User: I have two sequences to work from, both numbered sequentially from the first residue shown, so the binder's numbers are not a standard antibody scheme. The target is Gp323, possibly one domain of it.
Target, Gp323: MKQIDECLDRFFSGMPPLKHKWQARWHKDYSHIMILFHYQHVVLVYDTNEKKIQYEWWEVPTDKRGLDAAKEYLKRNNL
Starting binder, a nanobody: EVQLVESGGGVVQPGGSLRLSCVASRIAVGSTVMAWYRQTPGNQRDWLATIFISGRTLYADSVKGRFTVSRDNAKNTVYLQMNSLRPEDTALYYCRDVLNQYWGQGTLVTVSS

Folding the sequences together gives this model.
């Protein structure tokens, strides 16, 4: 999913998120925790130190497609 | 704790080349995501290139085809090879450990005739 790849490429390059439906940000309190948003919804909470999913959520097919794409991105990049 | 030290900056003519080095201590460069940025006075740092743990690389459009990021895990060093340099490439160049959020102190590159 190209939107997820672009979103996460920017995040892991230390660039601010684009004004898109998919955004990744560091947790405000934990510098190693990535949060992936679809609109206002948290879809994935990921520990970049432990390489472990702490939370995942989806309700509609578009949430699920983005979540799956993010998991594949992390695996493909050894994150 | 983690230290990143850039070197290799200097003065070069347009069309010239430079190779920047970023030597890391207390972290393995192959275990994190490393990136290069540059900054001109009065502006924010601009992202240039990223090298992922996997070895995959990304480049900003402004430097794609001219700059190459690489690393040597045995020397714990990340490199930025800069070719076809232009006056607008004049800047302070920084390396960054993106996952651990550490910055180097920068090395100055001046491209002028």
């Amino acid at each position: 999913m190209k939107q997820i790849d672009e979103c996460l490429d920017r995040f892991f390059s230390g660039m601010p998120p684009l004004k898109h439906k998919w955004q990744a940000r560091w947790h405000k309190d934990y510098s190693h925790i990535m949060i992936l948003f679809h609109y206002q919804h948290v879809v994935l909470v990921y520990d970049t130190n432990e390489k472990k999913i702490q939370y995942e959520w989806w309700e509609v097919p578009t949430d699920k497609r983005g979540l799956d794409a993010a998991k594949e991105y992390l695996k493909r990049n050894n994150l | 704790e983690v230290q990143l030290v850039e070197s290799g900056g200097g003065v070069v003519q347009p069309g010239g080349s430079l190779r920047l080095s970023c030597v890391a201590s207390r972290i393995a460069v192959g275990s994190t995501v490393m990136a290069w940025y540059r900054q001109t006075p009065g502006n924010q740092r601009d992202w240039l290139a990223t090298i992922f743990i996997s070895g995959r690389t990304l480049y900003a459009d402004s430097v794609k085809g001219r700059f190459t990021v690489s690393r040597d895990n045995a020397k714990n060093t990340v490199y930025l090879q800069m070719n076809s340099l232009r006056p607008e490439d004049t800047a302070l160049y920084y390396c960054r450990d993106v996952l651990n959020q550490y910055w180097g102190q920068g090395t100055l590159v001046t491209v002028s005739s």
Where does the binder sit?

Model: It covers a target helix from Glu6 to Ser13, the loop after it (Gly14 to Pro16), and the C-terminal stretch from Tyr73 to Leu79, with Trp26, Ser31, Thr48 and Asn49 at the edges. The surface is mixed: acidic Glu6 and Asp9, basic Arg10 and Arg76, and greasy Phe11, Phe12 and Leu79. On the binder, CDR2 and CDR3 make most of the contacts, helped by framework residues Tyr37 and Trp47. The structures and the outcomes below are all computed; "superior" and "inferior" describe predicted binding, and nothing has been measured.

User: Start in CDR3. The first candidate swaps leucine 99 to glutamine. What happens?

Model: In the parent, Leu99 packs on target Phe12 and Leu79. The candidate is far inferior by the score, so the parent stays. Gln99 hydrogen-bonds to the backbone of Thr48 instead, and the greasy contacts are gone. A likely reason is that a polar side chain is a poor replacement between two nonpolar partners.

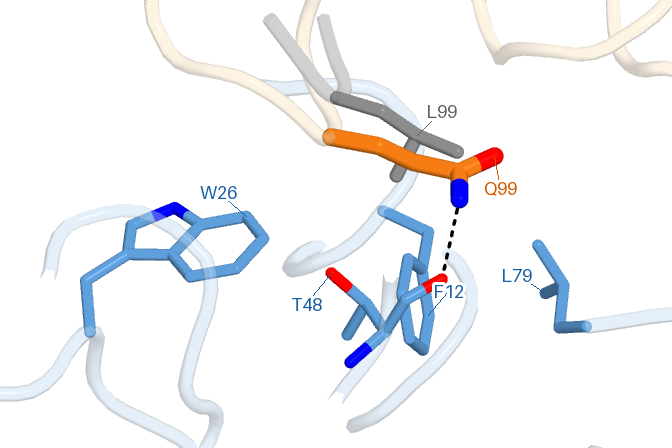
Binder leucine 99 (gray) swapped to glutamine (orange), with target Phe12, Trp26, Thr48 and Leu79 in blue. Here and below, any dashes link polar atoms that lie close in one sampled model; only those that persist from model to model count as bonds in the text.

User: What if that position stays greasy but gains a ring: leucine 99 to phenylalanine?

Model: The same packing on Phe12 and Leu79 is at stake. By the score this candidate is also far inferior, and the parent is kept. The model gives no binding arrangement it trusts, so there are no new contacts to read. Phenylalanine is bulkier than leucine and may not fit as well, but that is only a guess.

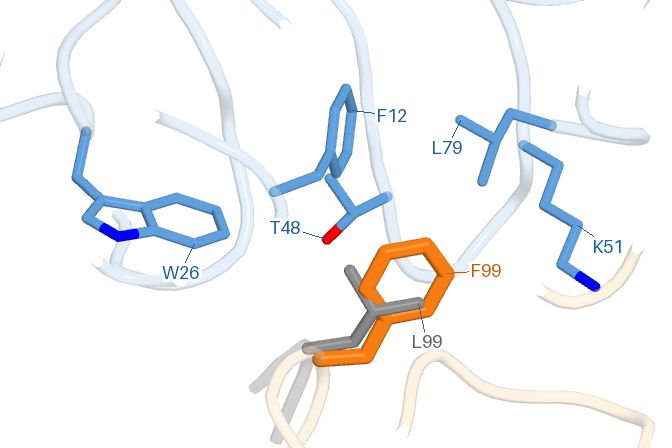
Binder leucine 99 swapped to phenylalanine, near target Phe12, Trp26, Thr48, Lys51 and Leu79.

User: Now CDR2. Consider arginine 56 to phenylalanine.

Model: Arg56 forms a salt bridge with target Asp9 and a hydrogen bond to Asn77. Replacing it is far inferior by the score, and the parent is unchanged. Again the predicted placement is too uncertain to interpret contact by contact. The plain inference is that phenylalanine has no charge to offer Asp9.

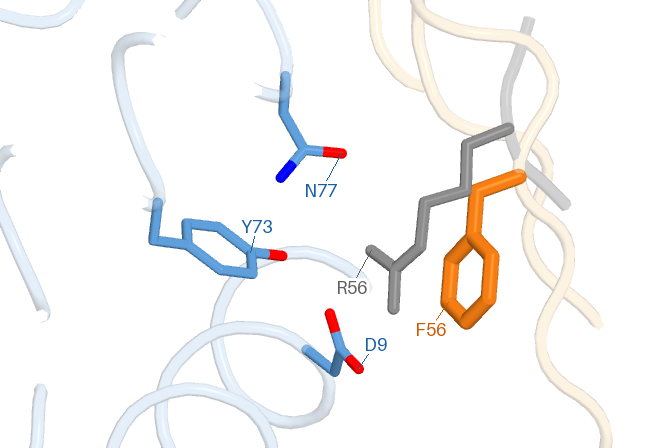
Binder arginine 56 swapped to phenylalanine, near target Asp9, Tyr73 and Asn77.

User: Back in CDR3, valine 98 to isoleucine adds just one carbon. Does it matter?

Model: Val98 packs on target Phe12. The candidate is superior by the score and becomes the new parent, carrying Ile98. The isoleucine still packs on Phe12 and now reaches Ser13 too, so the slightly larger nonpolar side chain probably covers a little more of the surface.

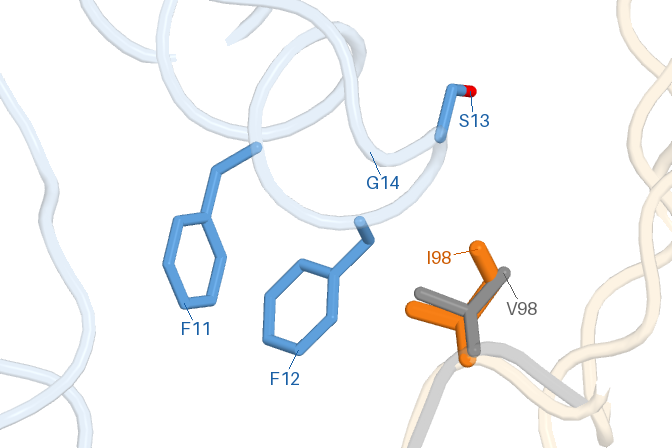
Binder valine 98 swapped to isoleucine, near target Phe11, Phe12, Ser13 and Gly14.

User: On that parent, take leucine 58, at the end of CDR2, to alanine.

Model: Leu58 packs on Asp9, an odd pairing of a greasy side chain with an acid. Even so, the alanine candidate is far inferior by the score and is dropped. Ala58 makes no lasting contact with the target, probably because it is too short. Nearby, Phe52 loses its packing on Asn77, while Trp47 gains a hydrogen bond to the backbone of Ser13.

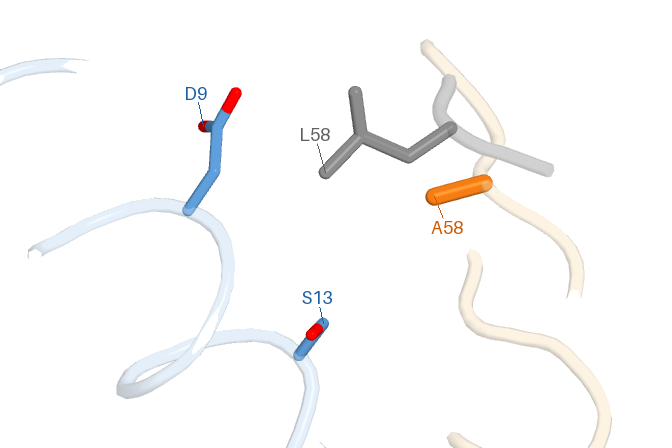
Binder leucine 58 swapped to alanine, near target Asp9 and Ser13.

User: And the same leucine 58 to arginine?

Model: The starting point is the same packing on Asp9. This one is superior by the score, so Arg58 joins Ile98 in the parent. Arg58 forms salt bridges with Glu6 and Asp9 and packs on Met15, though it also sits close to Arg10, a like charge. The likely gain is a positive charge facing two acids, which seems to outweigh that repulsion.

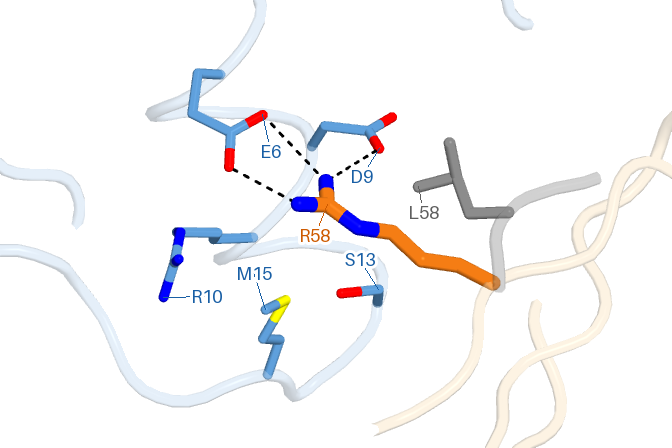
Binder leucine 58 swapped to arginine, near target Glu6, Asp9, Arg10, Ser13 and Met15.

User: Next is a double swap in CDR2: phenylalanine 52 to tyrosine with arginine 56 to lysine. Both look conservative.

Model: Phe52 packs on Phe12 and Ser13, and Arg56 holds Asp9 and Asn77. Together the swaps are far inferior by the score, and the parent stands. No trustworthy pose comes out, so the contacts cannot explain the drop. Nor can the blame be divided, since the two changes arrive together.

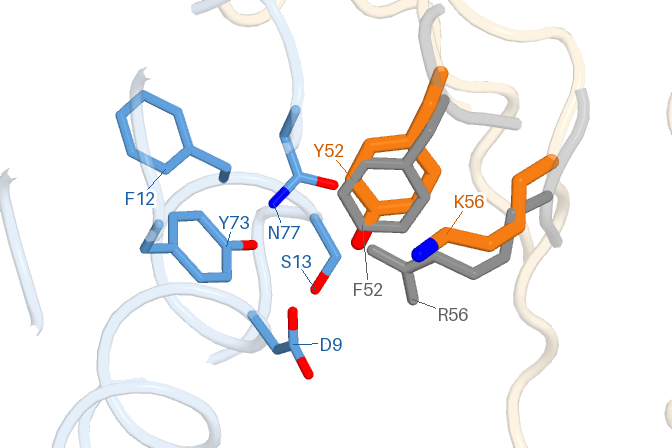
Binder phenylalanine 52 swapped to tyrosine and arginine 56 to lysine, near target Asp9, Phe12, Ser13, Tyr73 and Asn77.

User: Isoleucine 53 is next door. What does phenylalanine do there?

Model: Ile53 only grazes Asn77, Asn78 and Leu79. The candidate is level with the parent by the score, so the parent is not replaced. Phe53 does pack on Asn78 and Leu79, but this extra contact brings no predicted benefit, perhaps because the position lies at the margin of the interface.

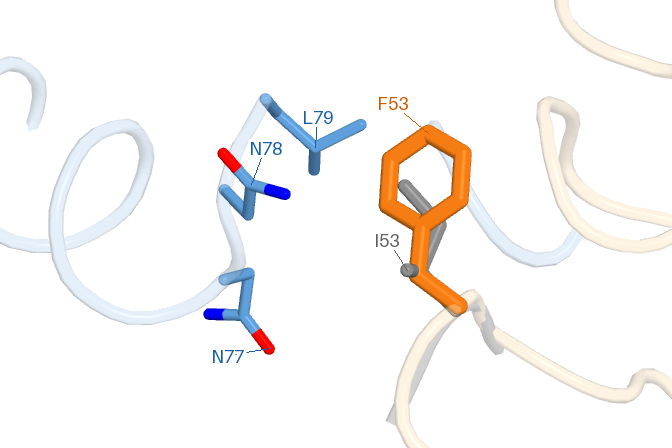
Binder isoleucine 53 swapped to phenylalanine, near target Asn77, Asn78 and Leu79.

User: Then phenylalanine 52 to leucine, on its own.

Model: Phe52 is packing on Phe12 and Ser13. The leucine candidate is far inferior by the score and goes no further. Leu52 has only a faint contact with Ser13, and Arg56 loses both its salt bridge with Asp9 and its hydrogen bond to Asn77. Leucine is smaller and lacks the ring, which may leave this part of CDR2 poorly held.

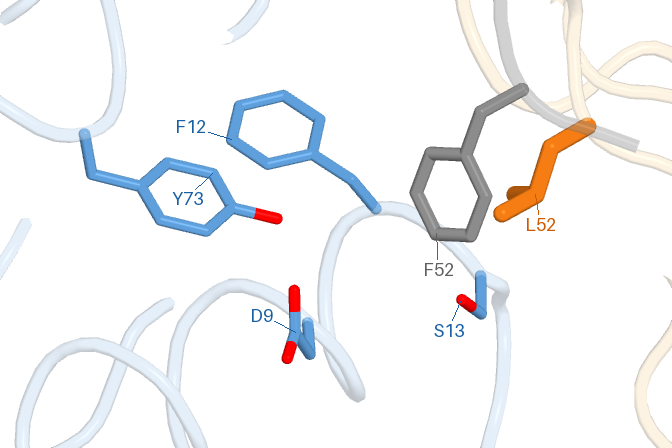
Binder phenylalanine 52 swapped to leucine, near target Asp9, Phe12, Ser13 and Tyr73.

User: Since Asp9 is so close, how about phenylalanine 52 to arginine?

Model: That trades the packing on Phe12 and Ser13 for a charge. By the score it is far inferior, and the parent remains. Arg52 does form a salt bridge with Asp9 and a hydrogen bond to Tyr73, but Arg56 and Arg58 both lose their salt bridges with Asp9. The inference is that a third arginine competes for an acid already in use.

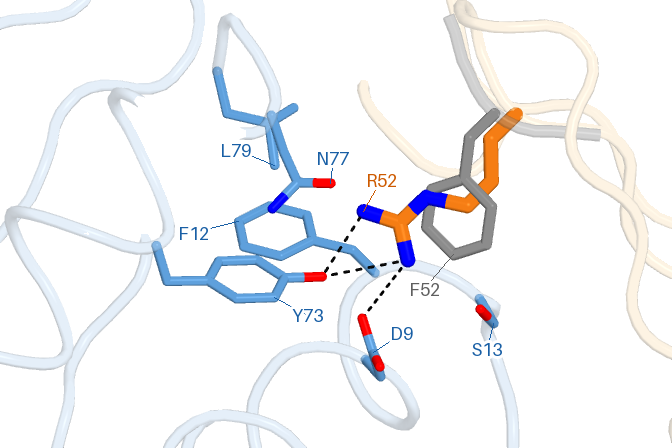
Binder phenylalanine 52 swapped to arginine, near target Asp9, Phe12, Ser13, Tyr73, Asn77 and Leu79.

User: Try arginine 56 again, this time to isoleucine.

Model: Arg56 still has its salt bridge with Asp9 and hydrogen bond to Asn77. Isoleucine is far inferior by the score, so it is not adopted. Ile56 merely brushes Asn77, and Arg58 loses its salt bridge with Glu6 and its packing on Met15. As with phenylalanine here, the missing positive charge is the likeliest cause.

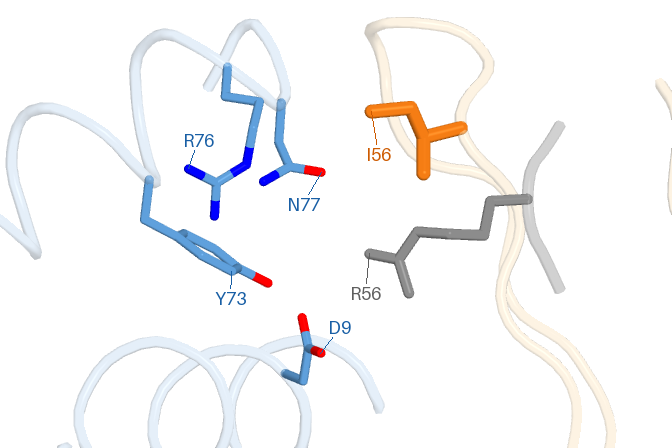
Binder arginine 56 swapped to isoleucine, near target Asp9, Tyr73, Arg76 and Asn77.

User: Another pair: valine 33 to asparagine in CDR1 and serine 54 to threonine in CDR2.

Model: Val33 makes only slight contact with Phe12 and Leu79, and Ser54 has no stable partner. The pair is superior by the score, and both swaps enter the parent. Asn33 hydrogen-bonds to the backbone of Phe12, and Thr54 packs on Asn77. Each swap adds a contact where there was little, which may be why the pair helps, but their shares cannot be separated. Phe52 also shifts its packing from Phe12 to Asp9.

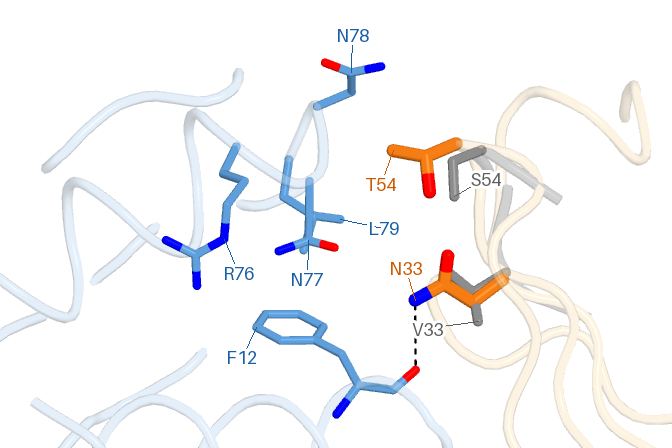
Binder valine 33 swapped to asparagine and serine 54 to threonine, near target Phe12, Arg76, Asn77, Asn78 and Leu79.

User: On this parent, change arginine 96 to glycine and isoleucine 98 to leucine, both in CDR3.

Model: Arg96 lies at the edge, just touching Gly14, while Ile98 packs on Phe12 and Ser13. The candidate is far inferior by the score, and the parent holds. With no reliable pose, the contacts offer no explanation, and it stays open which swap does the harm.

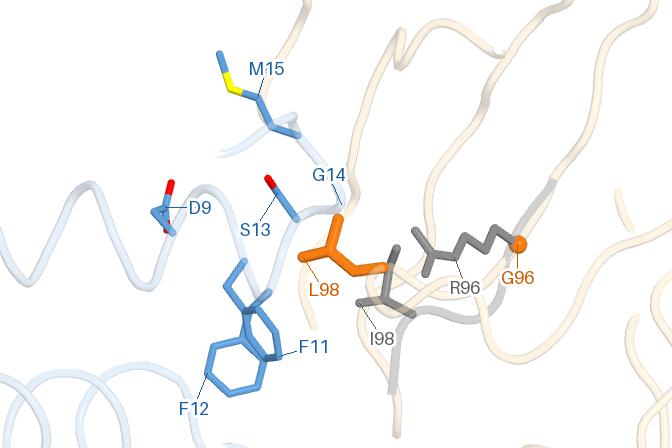
Binder arginine 96 swapped to glycine and isoleucine 98 to leucine, laid onto the earlier design's pose near target Asp9, Phe11, Phe12, Ser13, Gly14 and Met15.

User: What about phenylalanine 52 to tyrosine together with arginine 58 to serine?

Model: Phe52 now packs on Asp9 and Ser13, and Arg58 bridges Glu6 and Asp9 while packing on Met15. The result is far inferior by the score, leaving the parent as it was. Tyr52 keeps Ser13 but not Asp9, and Ser58 has no lasting contact. Losing the charge at 58 probably contributes, though the pairing hides how much tyrosine matters.

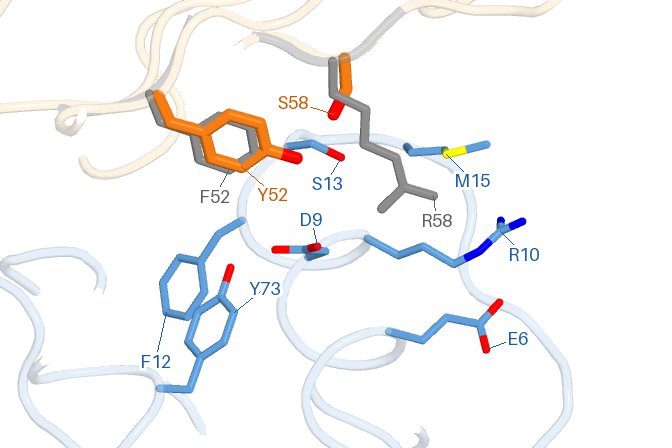
Binder phenylalanine 52 swapped to tyrosine and arginine 58 to serine, near target Glu6, Asp9, Arg10, Phe12, Ser13, Met15 and Tyr73.

User: Leucine 99 once more, to tyrosine.

Model: Leu99 still packs on Phe12 and Leu79. Tyrosine is far inferior by the score and is set aside. Yet Tyr99 packs on the same two residues, and Gln101 even gains packing on Ser31. The listed contacts do not explain the drop; a cost of fitting a larger side chain is possible, but not shown.

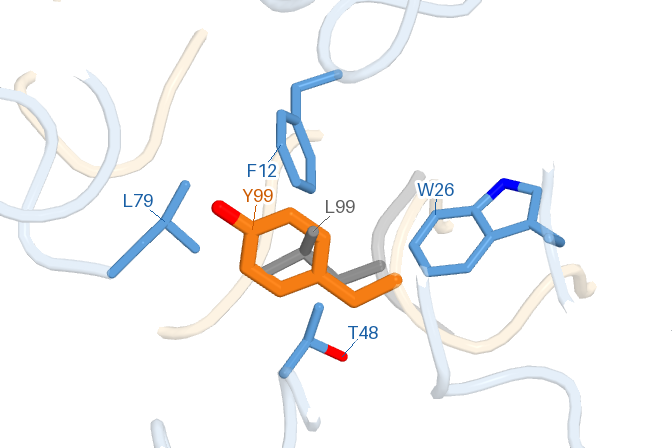
Binder leucine 99 swapped to tyrosine, near target Phe12, Trp26, Thr48 and Leu79.

User: And threonine 50 to asparagine, in CDR2?

Model: Thr50 hydrogen-bonds to the backbone of Ser13 and packs on that residue. The candidate is far inferior by the score, and the parent is retained. Asn50 still packs on Ser13, but its hydrogen bond no longer goes to the backbone, and Tyr37 and Trp47 lose their packing on Gly14. The larger side chain may disturb this close contact.

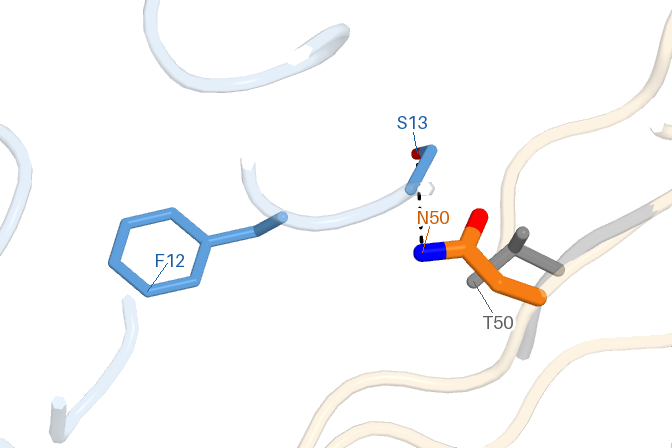
Binder threonine 50 swapped to asparagine, near target Phe12 and Ser13.

User: So which design ends up best, and what does it carry?

Model: The best is the parent with asparagine 33, threonine 54, arginine 58 and isoleucine 98. It is far superior to the starting binder by the score, and its predicted interface is a confident one.
Final binder: EVQLVESGGGVVQPGGSLRLSCVASRIAVGSTNMAWYRQTPGNQRDWLATIFITGRTRYADSVKGRFTVSRDNAKNTVYLQMNSLRPEDTALYYCRDILNQYWGQGTLVTVSS

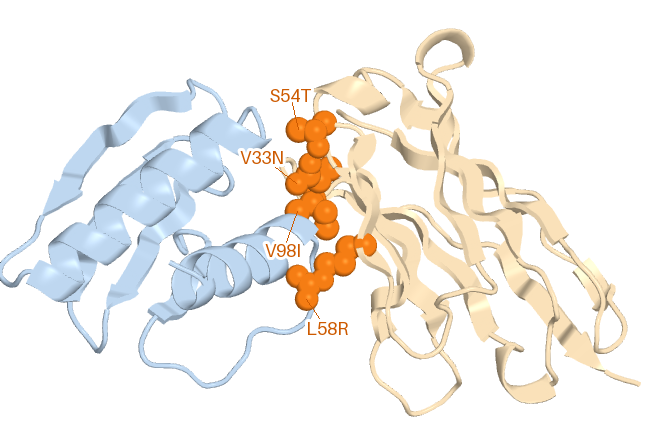
The whole final complex, with the target in pale blue, the binder in pale orange and the side chains that differ from the start as orange spheres.

User: What does this target want from a binder?

Model: The predictions favor positive charge facing the acids of the first helix: arginine at 56 for Asp9, with a hydrogen bond to Asn77, and arginine at 58 for Glu6 and Asp9. Uncharged replacements at 56 fare badly, as does alanine at 58; lysine at 56 is seen only alongside another swap. More charge is not automatically better, since arginine at 52 disrupts the existing pairs.

Around Phe12 and Leu79, they favor nonpolar side chains of the right size. Leucine suits 99, where glutamine, phenylalanine and tyrosine all do poorly, and isoleucine at 98 improves on valine. Phenylalanine is the best choice seen at 52; leucine and arginine fail there, while tyrosine is untested alone. Near Ser13, threonine at 50 is preferred to asparagine.

Asparagine at 33 and threonine at 54 help as a pair, adding contacts to Phe12's backbone and Asn77. Position 53 matters less, since filling it with a larger ring changes nothing. What to avoid, then, is removing the charge at 56 or 58, putting polarity or extra bulk at 99, and assuming that a new contact always pays for the ones it displaces.